The target was D,D-heptose 1,7-bisphosphate phosphatase from unclassified Candidatus Micrarchaeota.

Target sequence: MKKKAVFLDRDGVINEYNEGYVKNVGEFRFIEGALEGMKVLHDAGFLLFIISNQAGVAKGRVRHEDLEGIGRHMEVELGKKGVEIKKTYYCTHSREENCNCRKPKTRFLLEAAEEFGISLQDSWVVGDNTSDIKMGKDAGCKTVLVKTGLGGRDGNFNVNADFVCEDLLEAAGRIVERSAD

Starting antibody Fv, numbered sequentially along each chain: VH: DVQLQESGPSLVKPSQTLSLTCSVTGDSVLNHTLSWIRKFPGNRLEYMGYVLDDGKINYNPSLKSRISITRDTSKNQYYLDLNSVTTEDTATYYCANTLRGYWGQGTLVTVSA VL: DIVLTQSPATLSVTPGNSVSLSCRASQSVGLMLHWYQQKSHESPRLLIKFGAVRVSGIPSRFSGSGSGTDFTLSINSVETEDFGMYFCQQFNNSPRTFGGGTKLEIK

Backbone model:
Amino acid sequence: MKKKAVFLDRDGVINEYNEGYVKNVGEFRFIEGALEGMKVLHDAGFLLFIISNQAGVAKGRVRHEDLEGIGRHMEVELGKKGVEIKKTYYCTHSREENCNCRKPKTRFLLEAAEEFGISLQDSWVVGDNTSDIKMGKDAGCKTVLVKTGLGGRDGNFNVNADFVCEDLLEAAGRIVERSAD
Amino acid sequence: DVQLQESGPSLVKPSQTLSLTCSVTGDSVLNHTLSWIRKFPGNRLEYMGYVLDDGKINYNPSLKSRISITRDTSKNQYYLDLNSVTTEDTATYYCANTLRGYWGQGTLVTVSA
Amino acid sequence: DIVLTQSPATLSVTPGNSVSLSCRASQSVGLMLHWYQQKSHESPRLLIKFGAVRVSGIPSRFSGSGSGTDFTLSINSVETEDFGMYFCQQFNNSPRTFGGGTKLEIK
């Protein structure tokens, strides 16, 4: 039996983001409603994944150990609500490295689907960046653009999400409504 | 800014069909889940049904034999039909996107002979 | 149908005091519960979404807590504009249902 998932961008969806780098736990702040949104999705039976481009690591602006610290912090806070992130995928390459994993490339989605038995057509991508929406569409997922963070204003790709929502909490409500056949 | 407004008759005779329109401005109906909700005298609220952004409809089972919710995407409107009304259908009727907290101002419909 | 039981039915309070309004669901609704305020001759106003998240523009004296079957709306230091009806509403199960309401009135 194939599972359903929500693939979340981190910056601008889960945590506050202003085009700079979130360098460590001290700079990390949850967006209001984000934890509640993740709990709504988790309780509705979605596996939760994070897929995030973290080019700041390649550029020397973010240390690997601090990126891992942010991940542990998120797991602790979500664990208090009984919520699990199944796996986090970071692309730590710069754009110039032309890697095989930087969004909008779909490698991490396909890896998660294979490893965890996920039906991508029953799964969602939530992002604040047009690269997230393109990744989701190319992989056959449904897509939500949130107005937090960049709000799709990056302009990198000409794509339309299935939903445009104010934040992750609204996105969670819409996803659950649409999935309650 | 999204705005919802109900329109239709304020008086309907028993056994007739109550028909209401919800007009949406500031966004497309395709971007919303739209609900019909009524408030009876005595402050009891009833969720009548809703239509999802993709057109899928959910009706309150207590009304399922009498209710129809439809939409016209070209007019950016939703419609409520309630057949075979009785005086117990007297209420203020609202259209709303309850997830986002948008409500019309409501329209009182009185069912009387 | 999920029955939402609100208590008390009427709550009399002197402005400046704090109150708690209860909403109890007949079965778990998770976090899928909203709180509304409705004043006379007005449309319902969404106060708290998903049990605890205050809507933008709602005063910080309003807060929500709870999950599953037991939910609380708290109003710290009630102001005169807060008097009116308060409803909880679940959207976990079809049909979506409202509680019977709590009337908040001046003591």

All structures and binding effects described here were inferred by computation, not observed experimentally.

The first round introduced light-chain Ala52Thr in CDR-L2, where the alanine had made no steady contact with the target. Carrying this mutation, the antibody was probably a stronger binder than the starting design, and it became the baseline. The threonine grazed the target's Glu36, perhaps offering the carboxylate a polar partner that alanine could not.

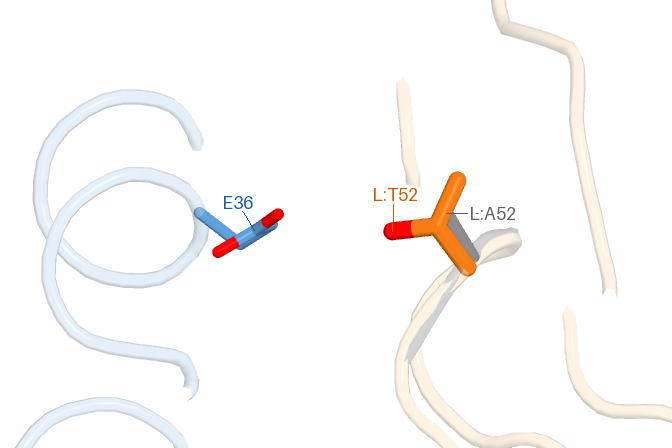
Light-chain Ala52Thr near Glu36, with the old side chain in gray, the new one in orange and target residues in blue, as in all close-ups. In every panel, a dashed line is a polar contact in that particular model; the discussion ignores those that don't recur across predictions.

The second round combined heavy-chain Asp53Asn + Asp54Tyr with light-chain Phe50Met + Arg96Asp. In CDR-H2, Asp53 had packed against the target's Phe163 and formed salt bridges with Arg174 and Arg178, while Asp54 also paired with Arg178. Light-chain Phe50 had rested on the target's Val40, Leu169 and Gly173, and Arg96 had paired with its Glu177. Predicted binding deteriorated sharply, and the set was discarded. No reliable pose emerged. Removing or reversing three complementary charges was a plausible cause, although no single mutation could be blamed.

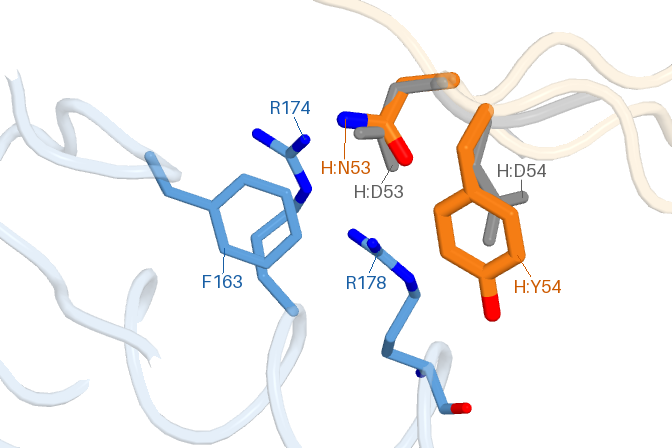
Heavy-chain Asp53Asn + Asp54Tyr laid onto the earlier pose, with the target's Phe163, Arg174 and Arg178.

The third round tested heavy-chain Thr33Arg in CDR-H1, whose threonine had packed against the target's Glu177 and hydrogen-bonded to it. For this variant, binding probably worsened greatly, and threonine was retained. The complex could not be modelled with confidence. Although arginine complements glutamate in charge, it may have been too long for a site that suited a short hydroxyl-bearing side chain.

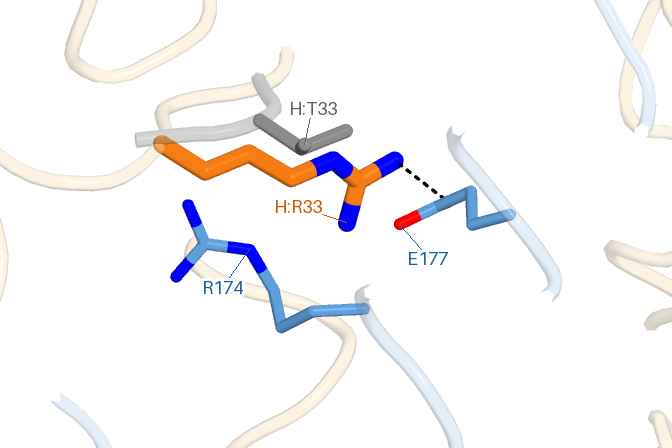
Heavy-chain Thr33Arg with the target's Arg174 and Glu177.

In the fourth round, light-chain Arg96Gln replaced the CDR-L3 arginine that had formed a salt bridge with the same target glutamate. The mutation severely weakened predicted binding and was dropped. The variant had no dependable pose, suggesting that a neutral amide could not substitute for the positive charge facing Glu177.

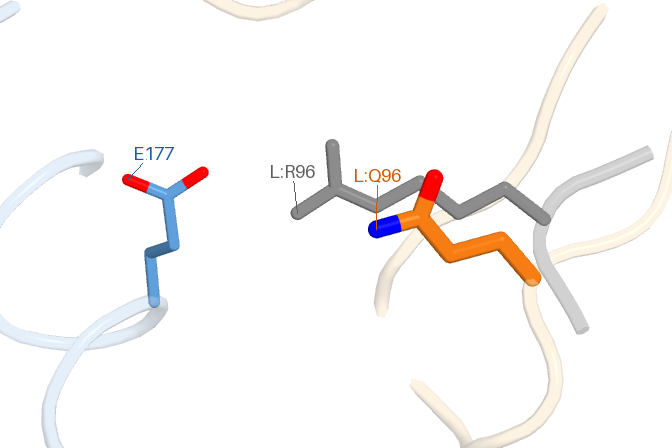
Light-chain Arg96Gln with the target's Glu177.

The fifth round made heavy-chain Lys56Arg in CDR-H2, where lysine had only brushed the target's terminal Asp181. Given this mutation, the variant was expected to surpass the baseline, and it was adopted. The arginine hydrogen-bonded to the backbone of the target's Arg178, but also lay near that residue's like charge. The bond may have outweighed the repulsion in this setting.

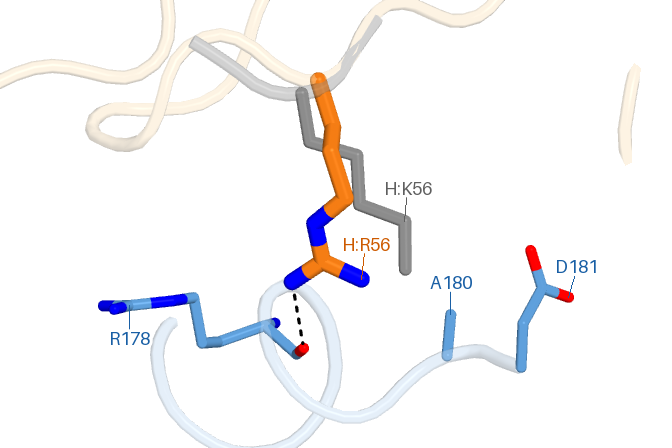
Heavy-chain Lys56Arg with the target's Arg178, Ala180 and Asp181.

The sixth round altered the adjacent position with heavy-chain Ile57Val; the isoleucine had no persistent target contact. With valine, the antibody was probably a stronger binder, and the mutation was kept. Valine likewise stayed off the target, but heavy-chain Arg56 gained a salt bridge with the target's Asp181, so any benefit was presumably indirect.

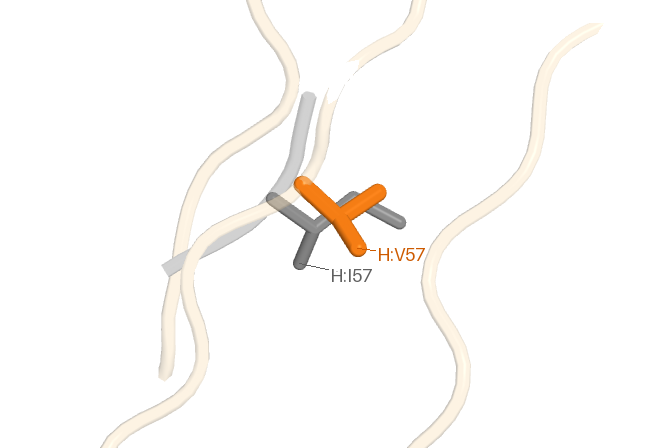
Heavy-chain Ile57Val, with no target residue close enough to be drawn.

The seventh round brought light-chain Gly30Asn + Met32Arg + Gly51Ala. Neither glycine had engaged the target steadily, whereas Met32 in CDR-L1 had packed against its Val40 and Val176. Modelled binding improved over the baseline, and all three were carried forward. Asn30 now lay against the target's Asp43, Arg32 kept only the Val176 contact, and Ala51 made none. Heavy-chain Arg56 lost its bridge to Asp181. The new contact or stiffer loops after glycine replacement might have helped, but the contributions could not be separated.

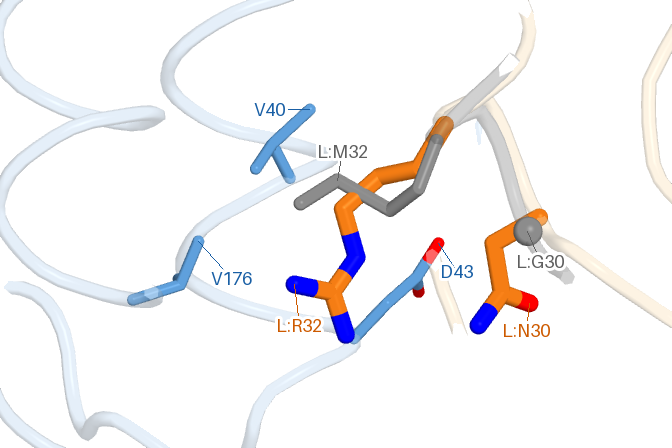
Light-chain Gly30Asn + Met32Arg with the target's Val40, Asp43 and Val176.

The eighth round joined heavy-chain Asp53Ser + Asp54Trp to light-chain Lys49Tyr + Arg54Tyr. The aspartates had held the salt bridges to the target's Arg174 and Arg178, framework Lys49 had leaned on its Leu169, and Arg54 had scarcely reached its Glu32. For this variant, binding probably deteriorated markedly, and the baseline stood. No credible pose was found. As in the second round, both aspartates had been removed, although the added aromatic bulk could also have interfered.

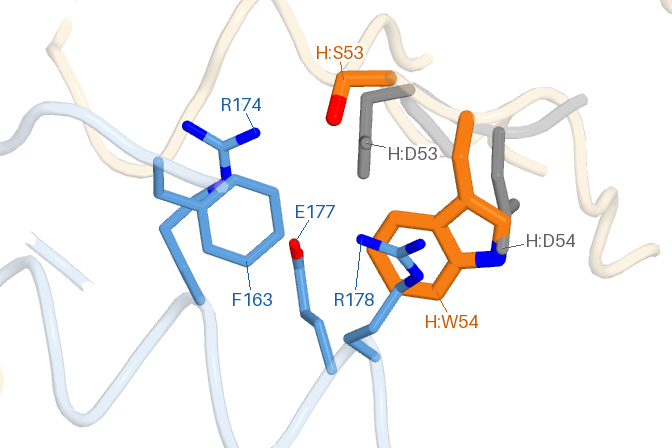
Heavy-chain Asp53Ser + Asp54Trp laid onto the earlier pose, with the target's Phe163, Arg174, Glu177 and Arg178.

The ninth round comprised heavy-chain Asp53Gly + Leu99Met and light-chain Phe50Leu. Asp53 had bridged the two target arginines, Leu99 in CDR-H3 had packed against the target's Gly173 and Arg174, and Phe50 had covered its Val40, Leu169 and Gly173. Together the mutations weakened predicted binding and were rejected. The pose shifted: Gly53 made no steady contact, Met99 met Gly173 and Glu177, and Leu50 met Val40 and Val176. CDR-L1 gained contacts with the target's Asp43 and Ala44, while heavy-chain Thr33 and Leu52 lost their hold on Glu177. The peripheral gains apparently did not repay the central losses.

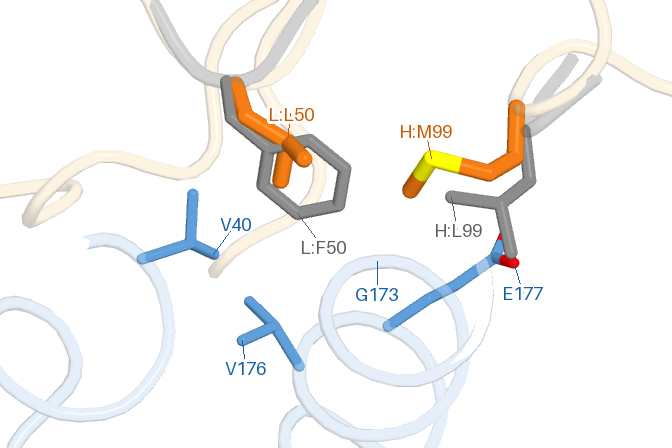
Light-chain Phe50Leu and heavy-chain Leu99Met, with the old binder laid onto the new pose beside the target's Val40, Gly173, Val176 and Glu177.

The tenth round introduced heavy-chain Asn31Leu + His32Gln + Asn58Lys with light-chain Phe91Ser. Of the old residues, only Asn31 had touched the target, by then just skimming Arg174. Given these mutations, the variant was expected to outperform the baseline, which it replaced. Gln32 packed against the target's Arg174, Leu31 remained marginal there, Lys58 brushed Ala180 and Asp181, and Ser91 made no steady contact. Heavy-chain Leu99 additionally reached the target's Glu170, while light-chain Phe50 left Gly173. Closer packing around Arg174 may have helped, but no mutation was isolated.

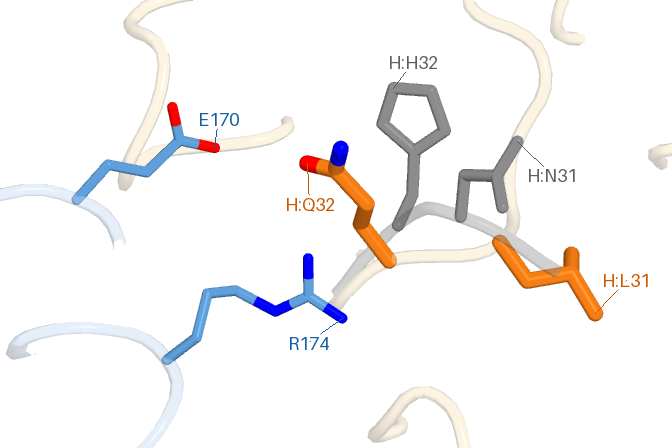
Heavy-chain Asn31Leu + His32Gln with the target's Glu170 and Arg174.

The eleventh round examined heavy-chain Asp54Tyr alone, replacing an aspartate that had both packed and ion-paired with the target's Arg178. Carrying tyrosine, the antibody was probably a weaker binder, and the baseline was retained. The packing survived but the salt bridge did not. Heavy-chain Arg56 also lost its backbone bond to Arg178, while Lys58 gained one to the target's Ala180. Aromatic contact thus seemed a poor exchange for negative charge.

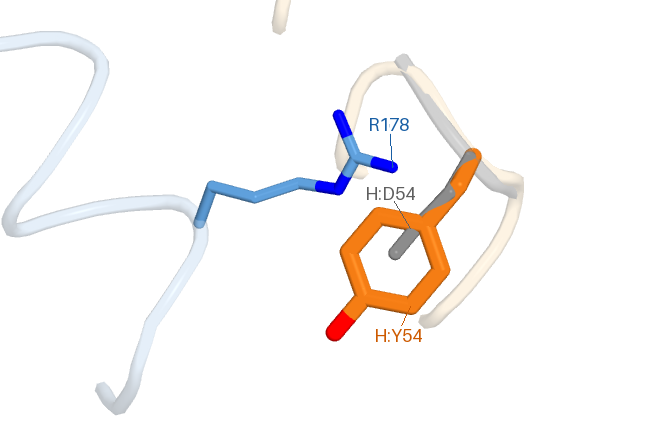
Heavy-chain Asp54Tyr with the target's Arg178.

The twelfth round isolated heavy-chain Asp53Asn, at the residue that had rested on the target's Phe163 and paired with both arginines. Computed binding declined versus the baseline, so aspartate stayed. Asparagine preserved the Phe163 contact and hydrogen-bonded to Arg178, but both salt bridges vanished, and heavy-chain Arg100 now sat near the like-charged target Arg174. Because the two side chains are so similar in shape, charge was the likely requirement.

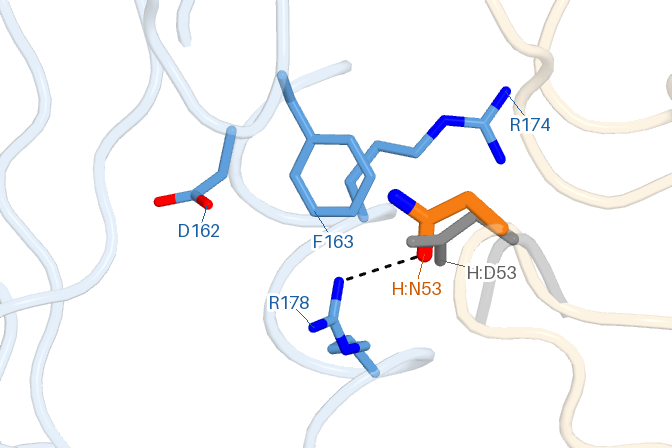
Heavy-chain Asp53Asn with the target's Asp162, Phe163, Arg174 and Arg178.

The thirteenth round, heavy-chain Arg56Lys, reverted the arginine that had bonded to the backbone of the target's Arg178 while lying near its charge. For this variant, binding probably persisted essentially unchanged, and the baseline was kept. Lysine made no steady contact, losing bond and repulsion together. Arginine's earlier advantage may have depended on surroundings that had since changed; the contacts did not explain the difference.

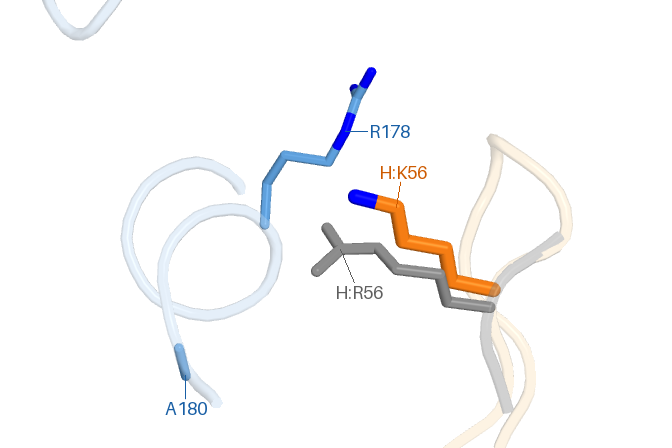
Heavy-chain Arg56Lys with the target's Arg178 and Ala180.

The fourteenth round combined heavy-chain Thr33Val with light-chain Arg32Ser + Phe50Trp + Arg54Lys. Thr33 had hydrogen-bonded to the target's Glu177, Arg32 had packed against Val176, Phe50 against Val40 and Leu169, and Arg54 had lightly touched Glu32. The combination greatly weakened predicted binding and was discarded. No trustworthy pose remained. Valine lacks threonine's hydroxyl and tryptophan may have crowded the hydrophobic patch, but neither explanation was tested separately.

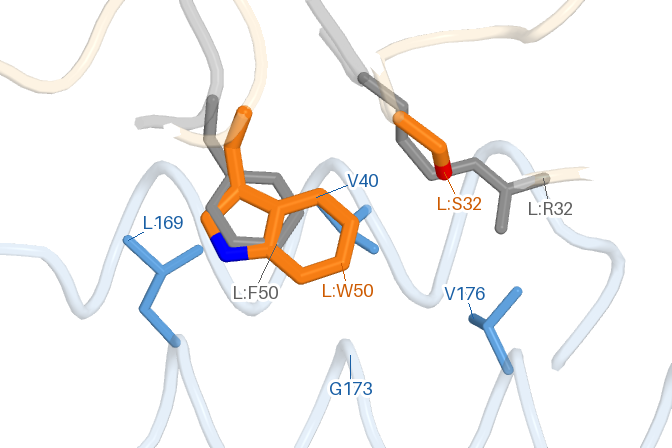
Light-chain Arg32Ser + Phe50Trp with the target's Val40, Leu169, Gly173 and Val176.

The best design was therefore that of the tenth round, predicted to bind far better than the start through a confidently modelled interface. It carried heavy-chain Asn31Leu + His32Gln + Lys56Arg + Ile57Val + Asn58Lys and light-chain Gly30Asn + Met32Arg + Gly51Ala + Ala52Thr + Phe91Ser.

Its sequence was: VH: DVQLQESGPSLVKPSQTLSLTCSVTGDSVLLQTLSWIRKFPGNRLEYMGYVLDDGRVKYNPSLKSRISITRDTSKNQYYLDLNSVTTEDTATYYCANTLRGYWGQGTLVTVSA VL: DIVLTQSPATLSVTPGNSVSLSCRASQSVNLRLHWYQQKSHESPRLLIKFATVRVSGIPSRFSGSGSGTDFTLSINSVETEDFGMYFCQQSNNSPRTFGGGTKLEIK

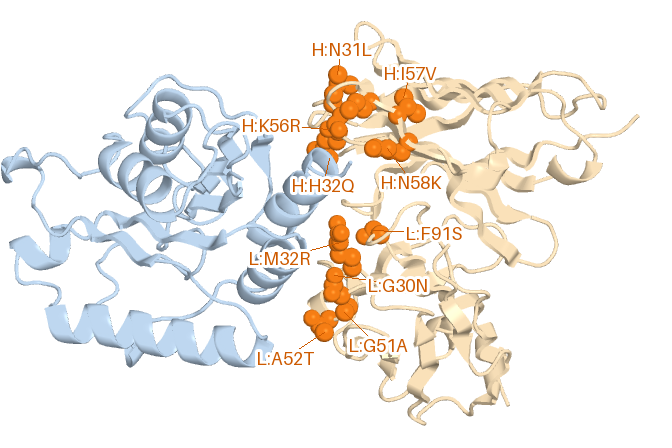
The final complex, with the target in pale blue, the binder in pale orange and side chains differing from the start as orange spheres.

Overall, the predictions favored a binder that matched the charges along the target's helix from Leu169 to Arg178. Its Arg174 and Arg178 called for acidic side chains at heavy-chain 53 and 54, and its Glu177 for a short hydrogen-bonding threonine at heavy-chain 33 and a positive arginine at light-chain 96. Heavy-chain Arg100, never varied, paired with the target's Glu170, and heavy-chain Leu52 and Leu99 supplied nonpolar packing along the helix. Light-chain Phe50 covered the target's hydrophobic Val40 and Leu169; every variant replacing it fared worse, though always alongside other mutations.

The predicted gains came mostly from positions with little or no prior contact, including light-chain Thr52, which hydrogen-bonded to the target's Glu36 in the final model. The predictions thus favored refining the rim, while avoiding neutral replacements for heavy-chain Asp53, Asp54 or light-chain Arg96, a long side chain at heavy-chain 33, and pose shifts that loosened the hold on the target's Glu177.